Substitutions in a minibinder against a Pseudonocardiaceae LuxR family regulator

A helical valine sat at the centre of the site on this regulatory LuxR family protein, in a hydrophobic patch bordered by arginines and a loop aspartate.

Target sequence: MQSRLSAESFSALSERELQVLEVIARDKTDREVARHLGIRERTVRAHVGRIIVKLGVASRVGAAVAFVRWNAGERGCDCSRVAEKPMVALVGGTPH

Starting minibinder, 77 residues: MSEEEERRDREILMEVITFGMELVKEVKENPEKKEEAKEFIRALFSLAEREAKGPETKRMVRNYMKLFMKIIDKIAQ

A model of the two together, with the target as the first chain:
């Protein structure tokens, strides 16, 4: 499975799942994420589980790394869309 | 520790090391991103240390974090 996981997989995430993932990438526990987003910790854990499955990664570390790469690719350069963050950047990391 | 746990630990370590090297290259090209890169390194390596099971893996994650921080500081002078 190649970089297509980055763009297409992230489009499968709900808005809430993206919010959860962004906070986790800032080194927050499920309890801290729950407090930040105003939801229950159990709900955060469910989101994390869904994120891991949807992204096809092995752990929340893998999810967080993928998110940071995808976010940088959206702002920098994607395989088809350069320098911007259009709706769908096909590559989560670098387009090279 | 089981072989599966060891494999997951190695994957975690490789992911953050590879990511750290990518950030070093980014900072070399864009020194103004130094502080942002350090924030990502601190956060992701801390997460990796918590997720790793083996104490040796946790130690390696910490050591690599320190190494990447030193490298980035030297780039920006």
């Amino acid at each position: 499975m190649q970089s297509r996981l980055s763009a297409e997989s992230f489009s499968a995430l709900s808005e809430r799942e993206l919010q959860v993932l962004e906070v986790i990438a800032r080194d927050k526990t499920d309890r801290e994420v729950a407090r930040h987003l105003g939801i229950r910790e159990r709900t955060v854990r469910a989101h994390v589980g869904r994120i891991i499955v949807k992204l096809g990664v092995a752990s929340r570390v893998g999810a967080a790394v993928a998110f940071v790469r995808w976010n940088a690719g959206e702002r920098g350069c994607d395989c088809s869309r350069v320098a911007e963050k259009p709706m769908v950047a096909l590559v989560g990391g670098t387009p090279h | 520790m089981s072989e599966e746990e060891e494999r997951r630990d190695r994957e975690i370590l490789m992911e953050v090391i590879t990511f750290g090297m990518e950030l070093v290259k980014e900072v070399k090209e864009n020194p103004e991103k130094k502080e942002e890169a350090k924030e990502f390194i601190r956060a992701l390596f801390s997460l990796a240390e918590r997720e790793a099971k083996g104490p040796e893996t946790k130690r390696m994650v910490r050591n690599y974090m320190k190494l990447f921080m030193k490298i980035i500081d030297k780039i920006a002078q």

All structures and binding effects here were inferred by computation, not observed.

That valine was target Val61. At the start, the binder's first helix laid Ile12 against it and Phe19 against target Val65 and Val68, while its second helix approached Val61 through Leu47, Ala48 and Glu51. Each candidate was made from the template, meaning the best design so far, and substitutions were carried forward only where stated.

1. Predicted binding with leucine in place of Glu22 was impaired. This first-helix glutamate had formed a salt bridge with target Arg69, which leucine cannot do. Losing the charge pair was a plausible cause, though the candidate could not be placed reliably on the target.

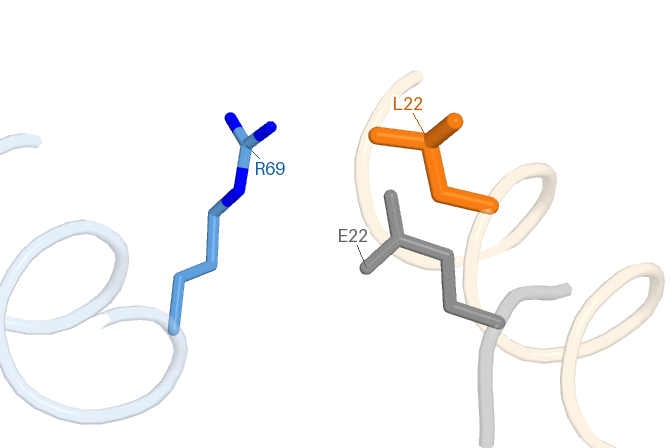
Leucine in place of Glu22 near target Arg69, with the old side chain gray, the new one orange and target residues blue. Dashes in these pictures mark polar contacts in a single prediction; the text goes by what most predictions agree on, which may be fewer bonds.

2. Against the template, tyrosine in place of Leu47 and phenylalanine in place of Glu51 lowered predicted affinity. Both second-helix residues had rested on target Arg60 and Val61, with Glu51 also pairing with the arginine's charge. No dependable pose emerged, so crowding by the rings and loss of the acid remained only possible explanations.

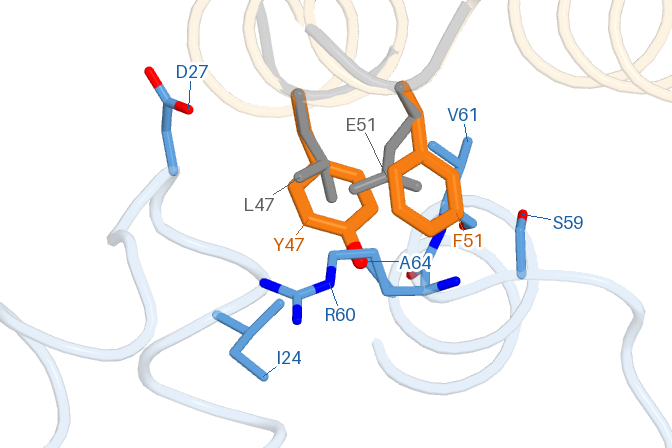
Tyrosine and phenylalanine in place of Leu47 and Glu51, overlaid on the template's pose by target Arg60 and Val61.

3. Isoleucine in place of Thr18 and aspartate in place of Glu51 made the design bind about the same, by prediction. Position 18 only grazed target Arg69 either way. The shorter Asp51 stayed against target Arg60 and Val61 but lost the salt bridge, at no evident net cost.

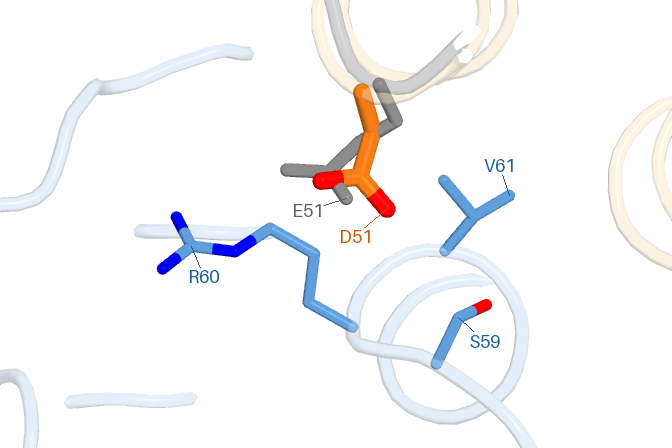
Aspartate in place of Glu51, with target Ser59, Arg60 and Val61.

4. My read on leucine in place of Phe19 and glutamine in place of Glu51 was a predicted loss in affinity. Leucine offered less surface for target Val65 and Val68, and neutral glutamine could not form a salt bridge with target Arg60. The pose was uncertain, and neither substitution could be singled out.

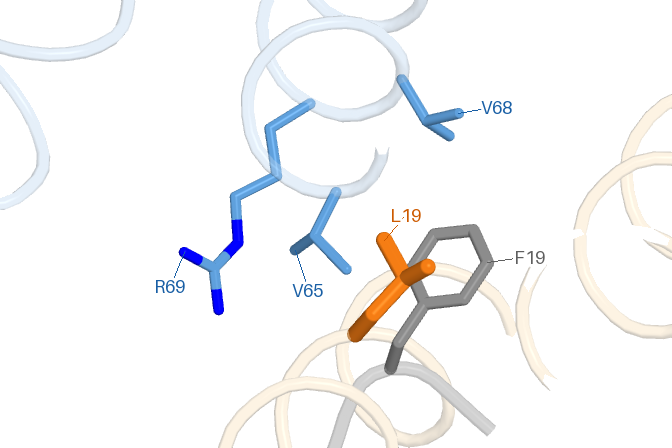
Leucine in place of Phe19, with target Val65, Val68 and Arg69.

5. With glutamine in place of Ile12 and isoleucine in place of Val16, modelled binding was preserved. Ile12's packing against target Val61 gave way to light contact with Val61 and Ser59, while Ile16 merely brushed target Val61 and Val65. These first-helix positions seemed to tolerate modest changes.

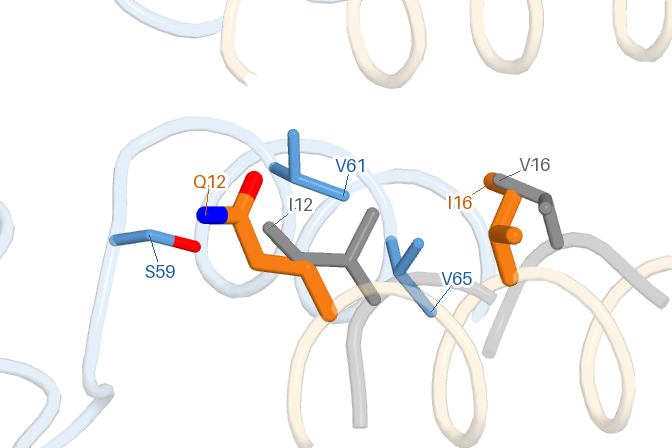
Glutamine and isoleucine in place of Ile12 and Val16, with target Ser59, Val61 and Val65.

6. Relative to the template, serine in place of Glu36 kept predicted affinity at baseline. This second-helix glutamate had only skimmed target Arg75, and serine found no lasting partner. Although the pose shifted, that peripheral contact appeared dispensable.

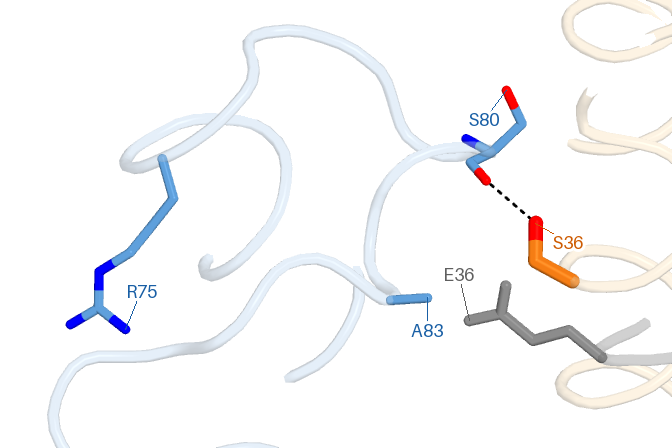
Serine in place of Glu36, with target Arg75, Ser80 and Ala83.

7. Alanine in place of Leu44 and asparagine in place of Leu47 made the design a worse binder in the prediction. Leu44 had covered target Ala64 and Val65, and Leu47 target Arg60 and Val61. Small or polar replacements probably stripped too much hydrophobic surface from the second helix, but there was no trustworthy pose to check.

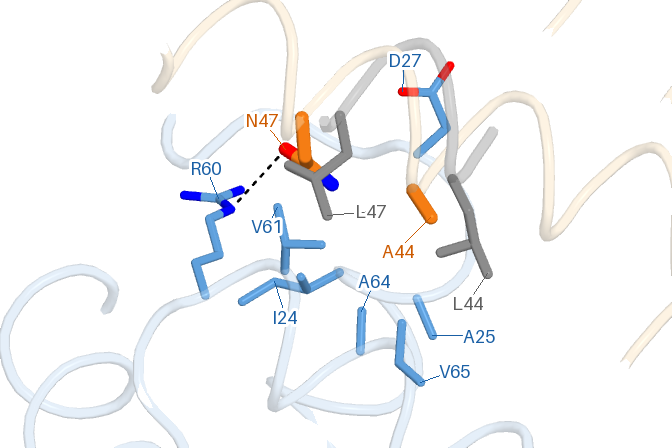
Alanine and asparagine in place of Leu44 and Leu47, with target Arg60, Val61, Ala64 and Val65.

8. I read arginine in place of Phe40 and isoleucine in place of Leu44 as a predicted gain in affinity. Arg40 still lay against target Val68, as arginine's long hydrocarbon stem allows. Ile44 kept target Ala64 but gave up Val65, which binder Glu15 picked up. These contacts did not clearly explain the gain or favor either substitution. Both entered the template.

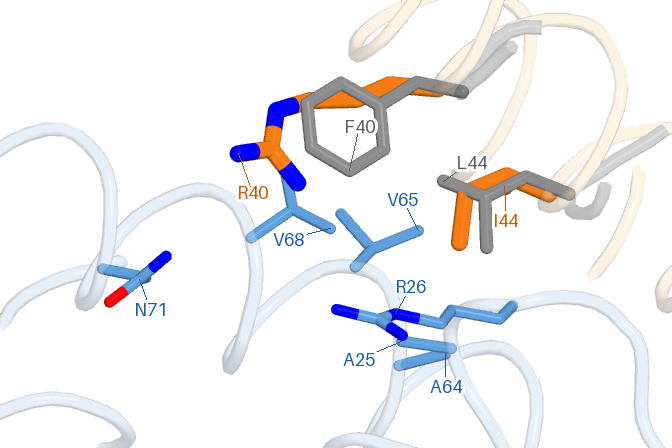
Arginine and isoleucine in place of Phe40 and Leu44, with target Ala64, Val65 and Val68.

9. Computed binding with leucine in place of Phe19 and arginine in place of Ser46 was preserved. Leu19 still reached target Val65 and Val68, suggesting that an aromatic ring was not essential. Arg46 leaned on target Asp27 instead of hydrogen bonding to it. Elsewhere, binder Ile44 gained target Ala25, and binder Glu15 left Val65.

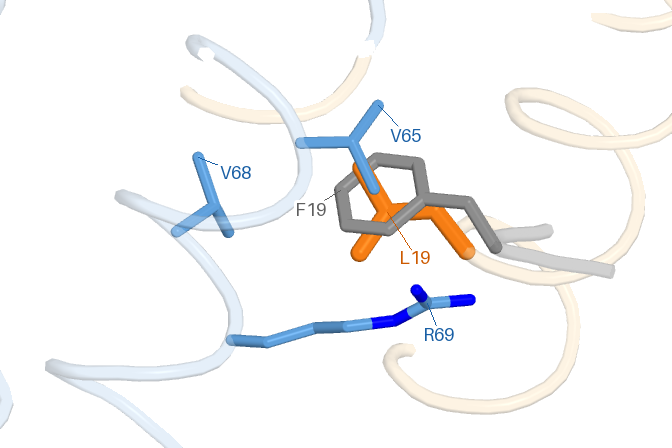
Leucine in place of Phe19, beside target Val65, Val68 and Arg69.

10. Compared with the template, tyrosines in place of Ile12 and Thr18 lowered predicted affinity sharply. Ile12 had sat against target Val61, with Thr18 at the edge of the interface. Two large rings may have kept the first helix from seating, although no convincing pose was available to show it.

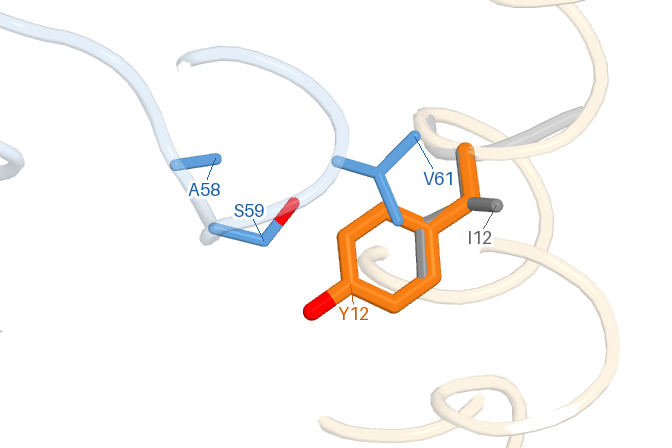
Tyrosine in place of Ile12, overlaid on the template's pose by target Ala58, Ser59 and Val61.

11. Glycine in place of Ala43 and lysine in place of Ser46 were predicted to make the design bind worse. Ala43's contact with target Arg26 disappeared, as did Ser46's hydrogen bond to target Asp27, which lysine scarcely reached despite its opposite charge. Glycine may also have loosened the helix. New contacts from binder Leu47 to target Ile24 and binder Arg50 to target Thr29 apparently did not compensate.

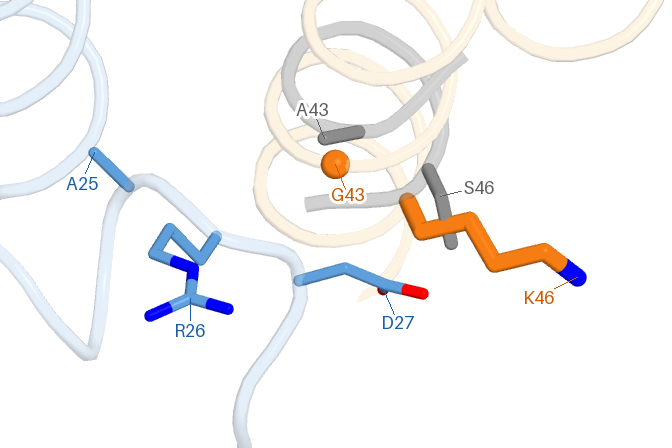
Glycine and lysine in place of Ala43 and Ser46, with target Ala25, Arg26 and Asp27.

12. My read on tyrosine in place of Arg50 was a loss in computed affinity. The ring settled on target Thr29, but the salt bridge to target Asp27 vanished, along with binder Ser46's hydrogen bond to that aspartate. This lone substitution suggested that arginine helped hold the second helix against the target's loop.

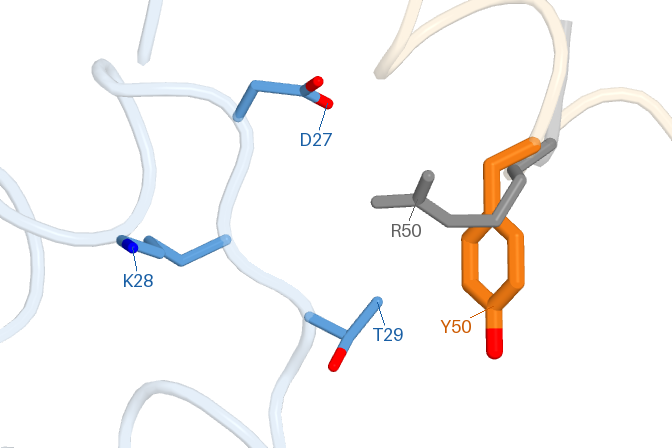
Tyrosine in place of Arg50, with target Asp27, Lys28 and Thr29.

13. With tyrosine in place of Arg50 and aspartate in place of Glu51, predicted binding was impaired. Asp51 kept the salt bridge to target Arg60 but left Val61, and binder Glu11 gained target Ala58. Tyr50 only grazed target Asp30. The salt bridge and hydrogen bond to target Asp27 were again missing, the likeliest cause.

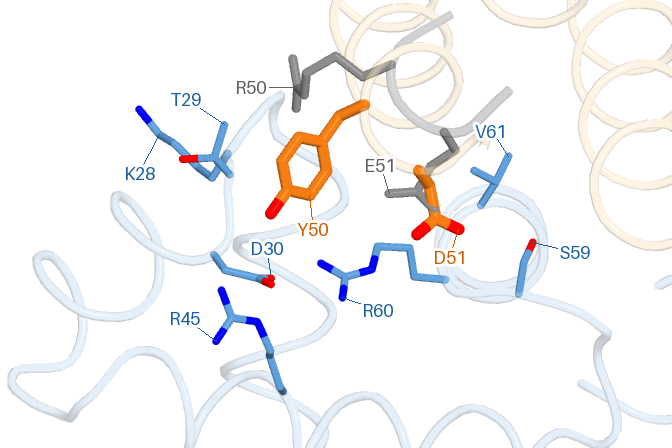
Tyrosine and aspartate in place of Arg50 and Glu51, with target Thr29, Asp30, Arg60 and Val61.

14. Against the template, lysines in place of Glu22 and Arg50 greatly lowered expected affinity. Lys22 put a positive charge where an acid had paired with target Arg69. Lys50 kept its charge but lacked arginine's forked head for engaging target Asp27. Repulsion at Arg69 was a reasonable suspect, but the pose was unresolved and the effects inseparable.

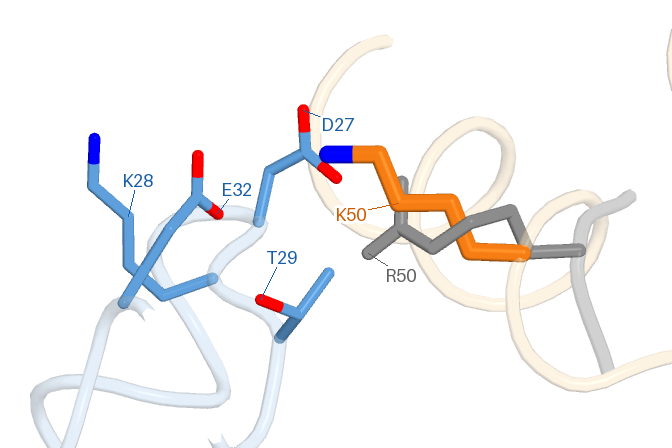
Lysine in place of Arg50, with target Asp27, Lys28, Thr29 and Glu32.

15. Methionine in place of Val16 and tyrosine in place of Phe19 made the design bind worse, as modelled. Met16 pressed more fully on target Val61, and Tyr19 added target Arg69 to Val65 and Val68. Binder Leu47 and Arg50 gained contacts with the target's loop, while binder Arg40 lost Val68. The mostly richer contacts did not explain the decline.

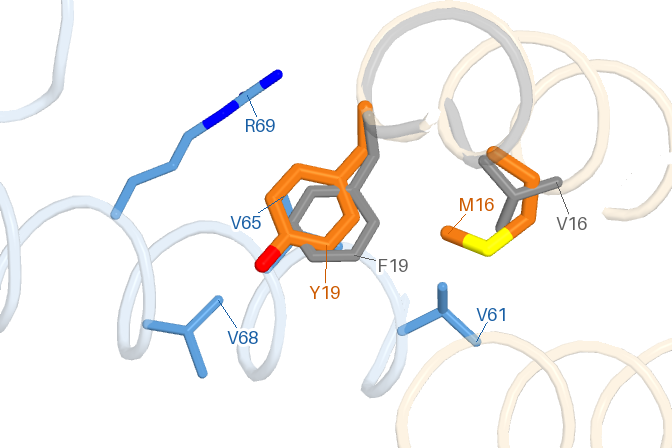
Methionine and tyrosine in place of Val16 and Phe19, with target Val61, Val65, Val68 and Arg69.

16. I read lysine in place of Arg8 and aspartate in place of Glu15 as a gain in predicted affinity. Position 8 just brushed target Ala58 either way. Glu15 had lain on target Gly62 and Val65 and, in this comparison, paired with Arg69, whereas Asp15 made only faint contact. Binder Glu11 gained target Ala58, and binder Leu47 gained a backbone hydrogen bond to target Asp27. A shorter side chain at 15 may have let the binder settle, though neither substitution was tested alone. Both joined the template.

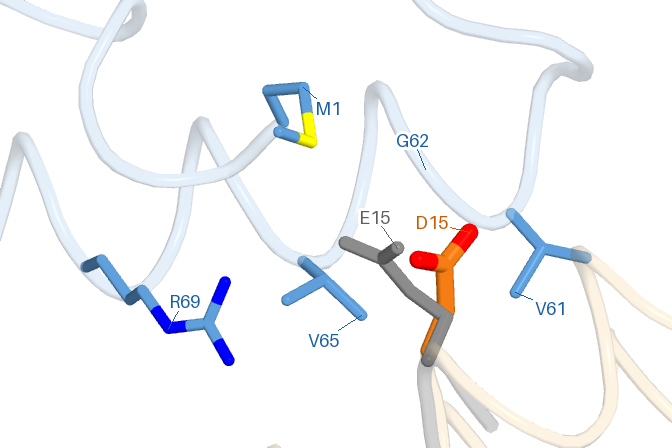
Aspartate in place of Glu15, with target Val61, Gly62, Val65 and Arg69.

17. Modelled binding with alanine in place of Phe19 and aspartate in place of Glu22 was severely impaired. Asp22 retained the salt bridge to target Arg69, but Ala19 reached only target Val65 and lost Val68. Binder Ile44 also left target Ala64, while binder Asp15 gained Val65. Reduced hydrophobic coverage seemed the likelier cause.

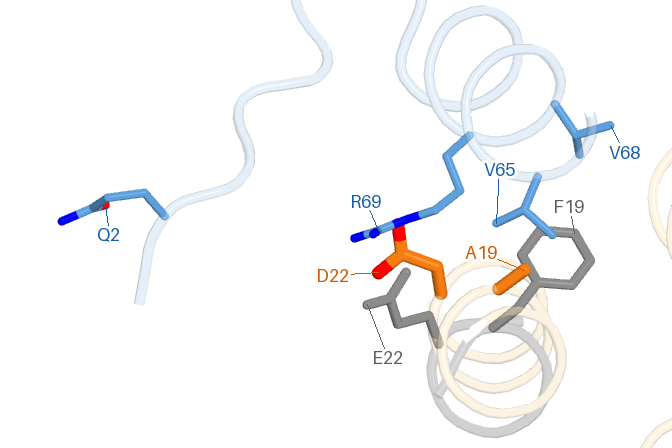
Alanine and aspartate in place of Phe19 and Glu22, with target Val65, Val68 and Arg69.

18. Relative to the template, tryptophan in place of Asp15 lowered predicted affinity by a large margin. Where aspartate had hardly touched the target, the indole lay against its Leu5, Gly62, Val65 and Arg69. The added contact did not help, perhaps because so much bulk disturbed the fit of the first helix.

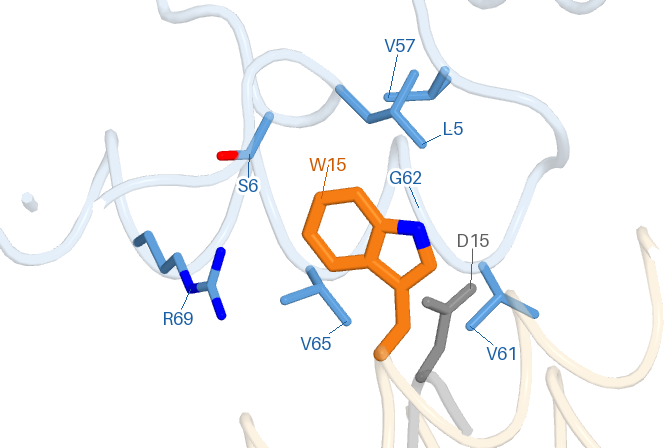
Tryptophan in place of Asp15, with target Leu5, Gly62, Val65 and Arg69.

19. Aspartate in place of Glu51 made the design bind better, by prediction. Both acids rested on target Arg60 and Val61 and formed the Arg60 salt bridge, so the contacts left the gain unexplained. In candidates 3 and 13, accompanying substitutions or the earlier templates may have hidden any benefit. Asp51 was carried forward.

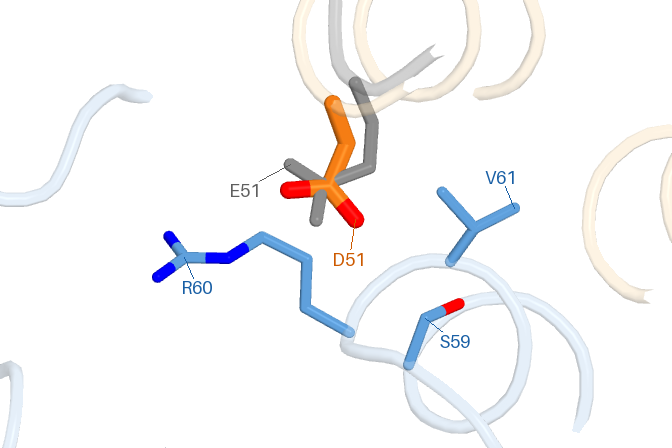
Aspartate in place of Glu51, beside target Ser59, Arg60 and Val61.

The best design overall carried Lys8, Asp15, Arg40, Ile44 and Asp51, and was predicted to bind far better than the start, with a confidently modelled interface.

Final sequence: MSEEEERKDREILMDVITFGMELVKEVKENPEKKEEAKERIRAIFSLAERDAKGPETKRMVRNYMKLFMKIIDKIAQ

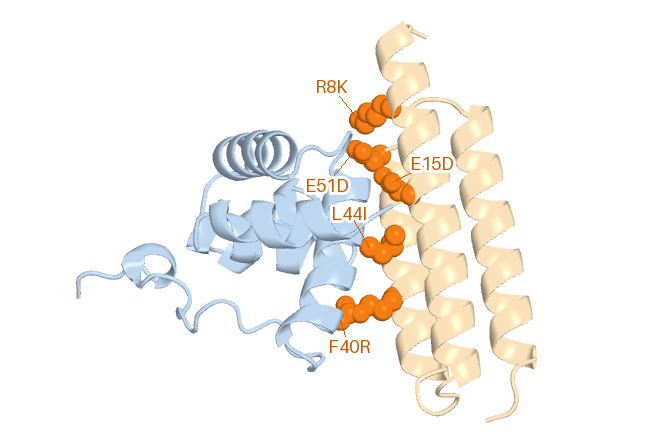
The final complex, with the target pale blue, the binder pale orange and side chains that differ from the start as orange spheres.

The predictions favored a hydrophobic centre with matched charges around it. Binder Ile12, Leu47 and Ala48 covered target Val61, and binder Ile44 met target Ala64. Position 19 suited a sizeable nonpolar side chain over target Val65 and Val68, with binder Arg40 also against Val68. At the rim, the favored arrangement was an acid at 22 for target Arg69, aspartate at 51 for target Arg60, alanine at 43 against target Arg26, and serine at 46 with arginine at 50 for target Asp27.

The clearest things to avoid, each tested alone, were leucine at binder position 22, tyrosine at 50 and tryptophan at 15. Paired substitutions also argued, less directly, against shrinking 19 or 44 to alanine, making 47 polar, reversing the charge at 22, or putting aromatic rings at 12, 18, 47 or 51.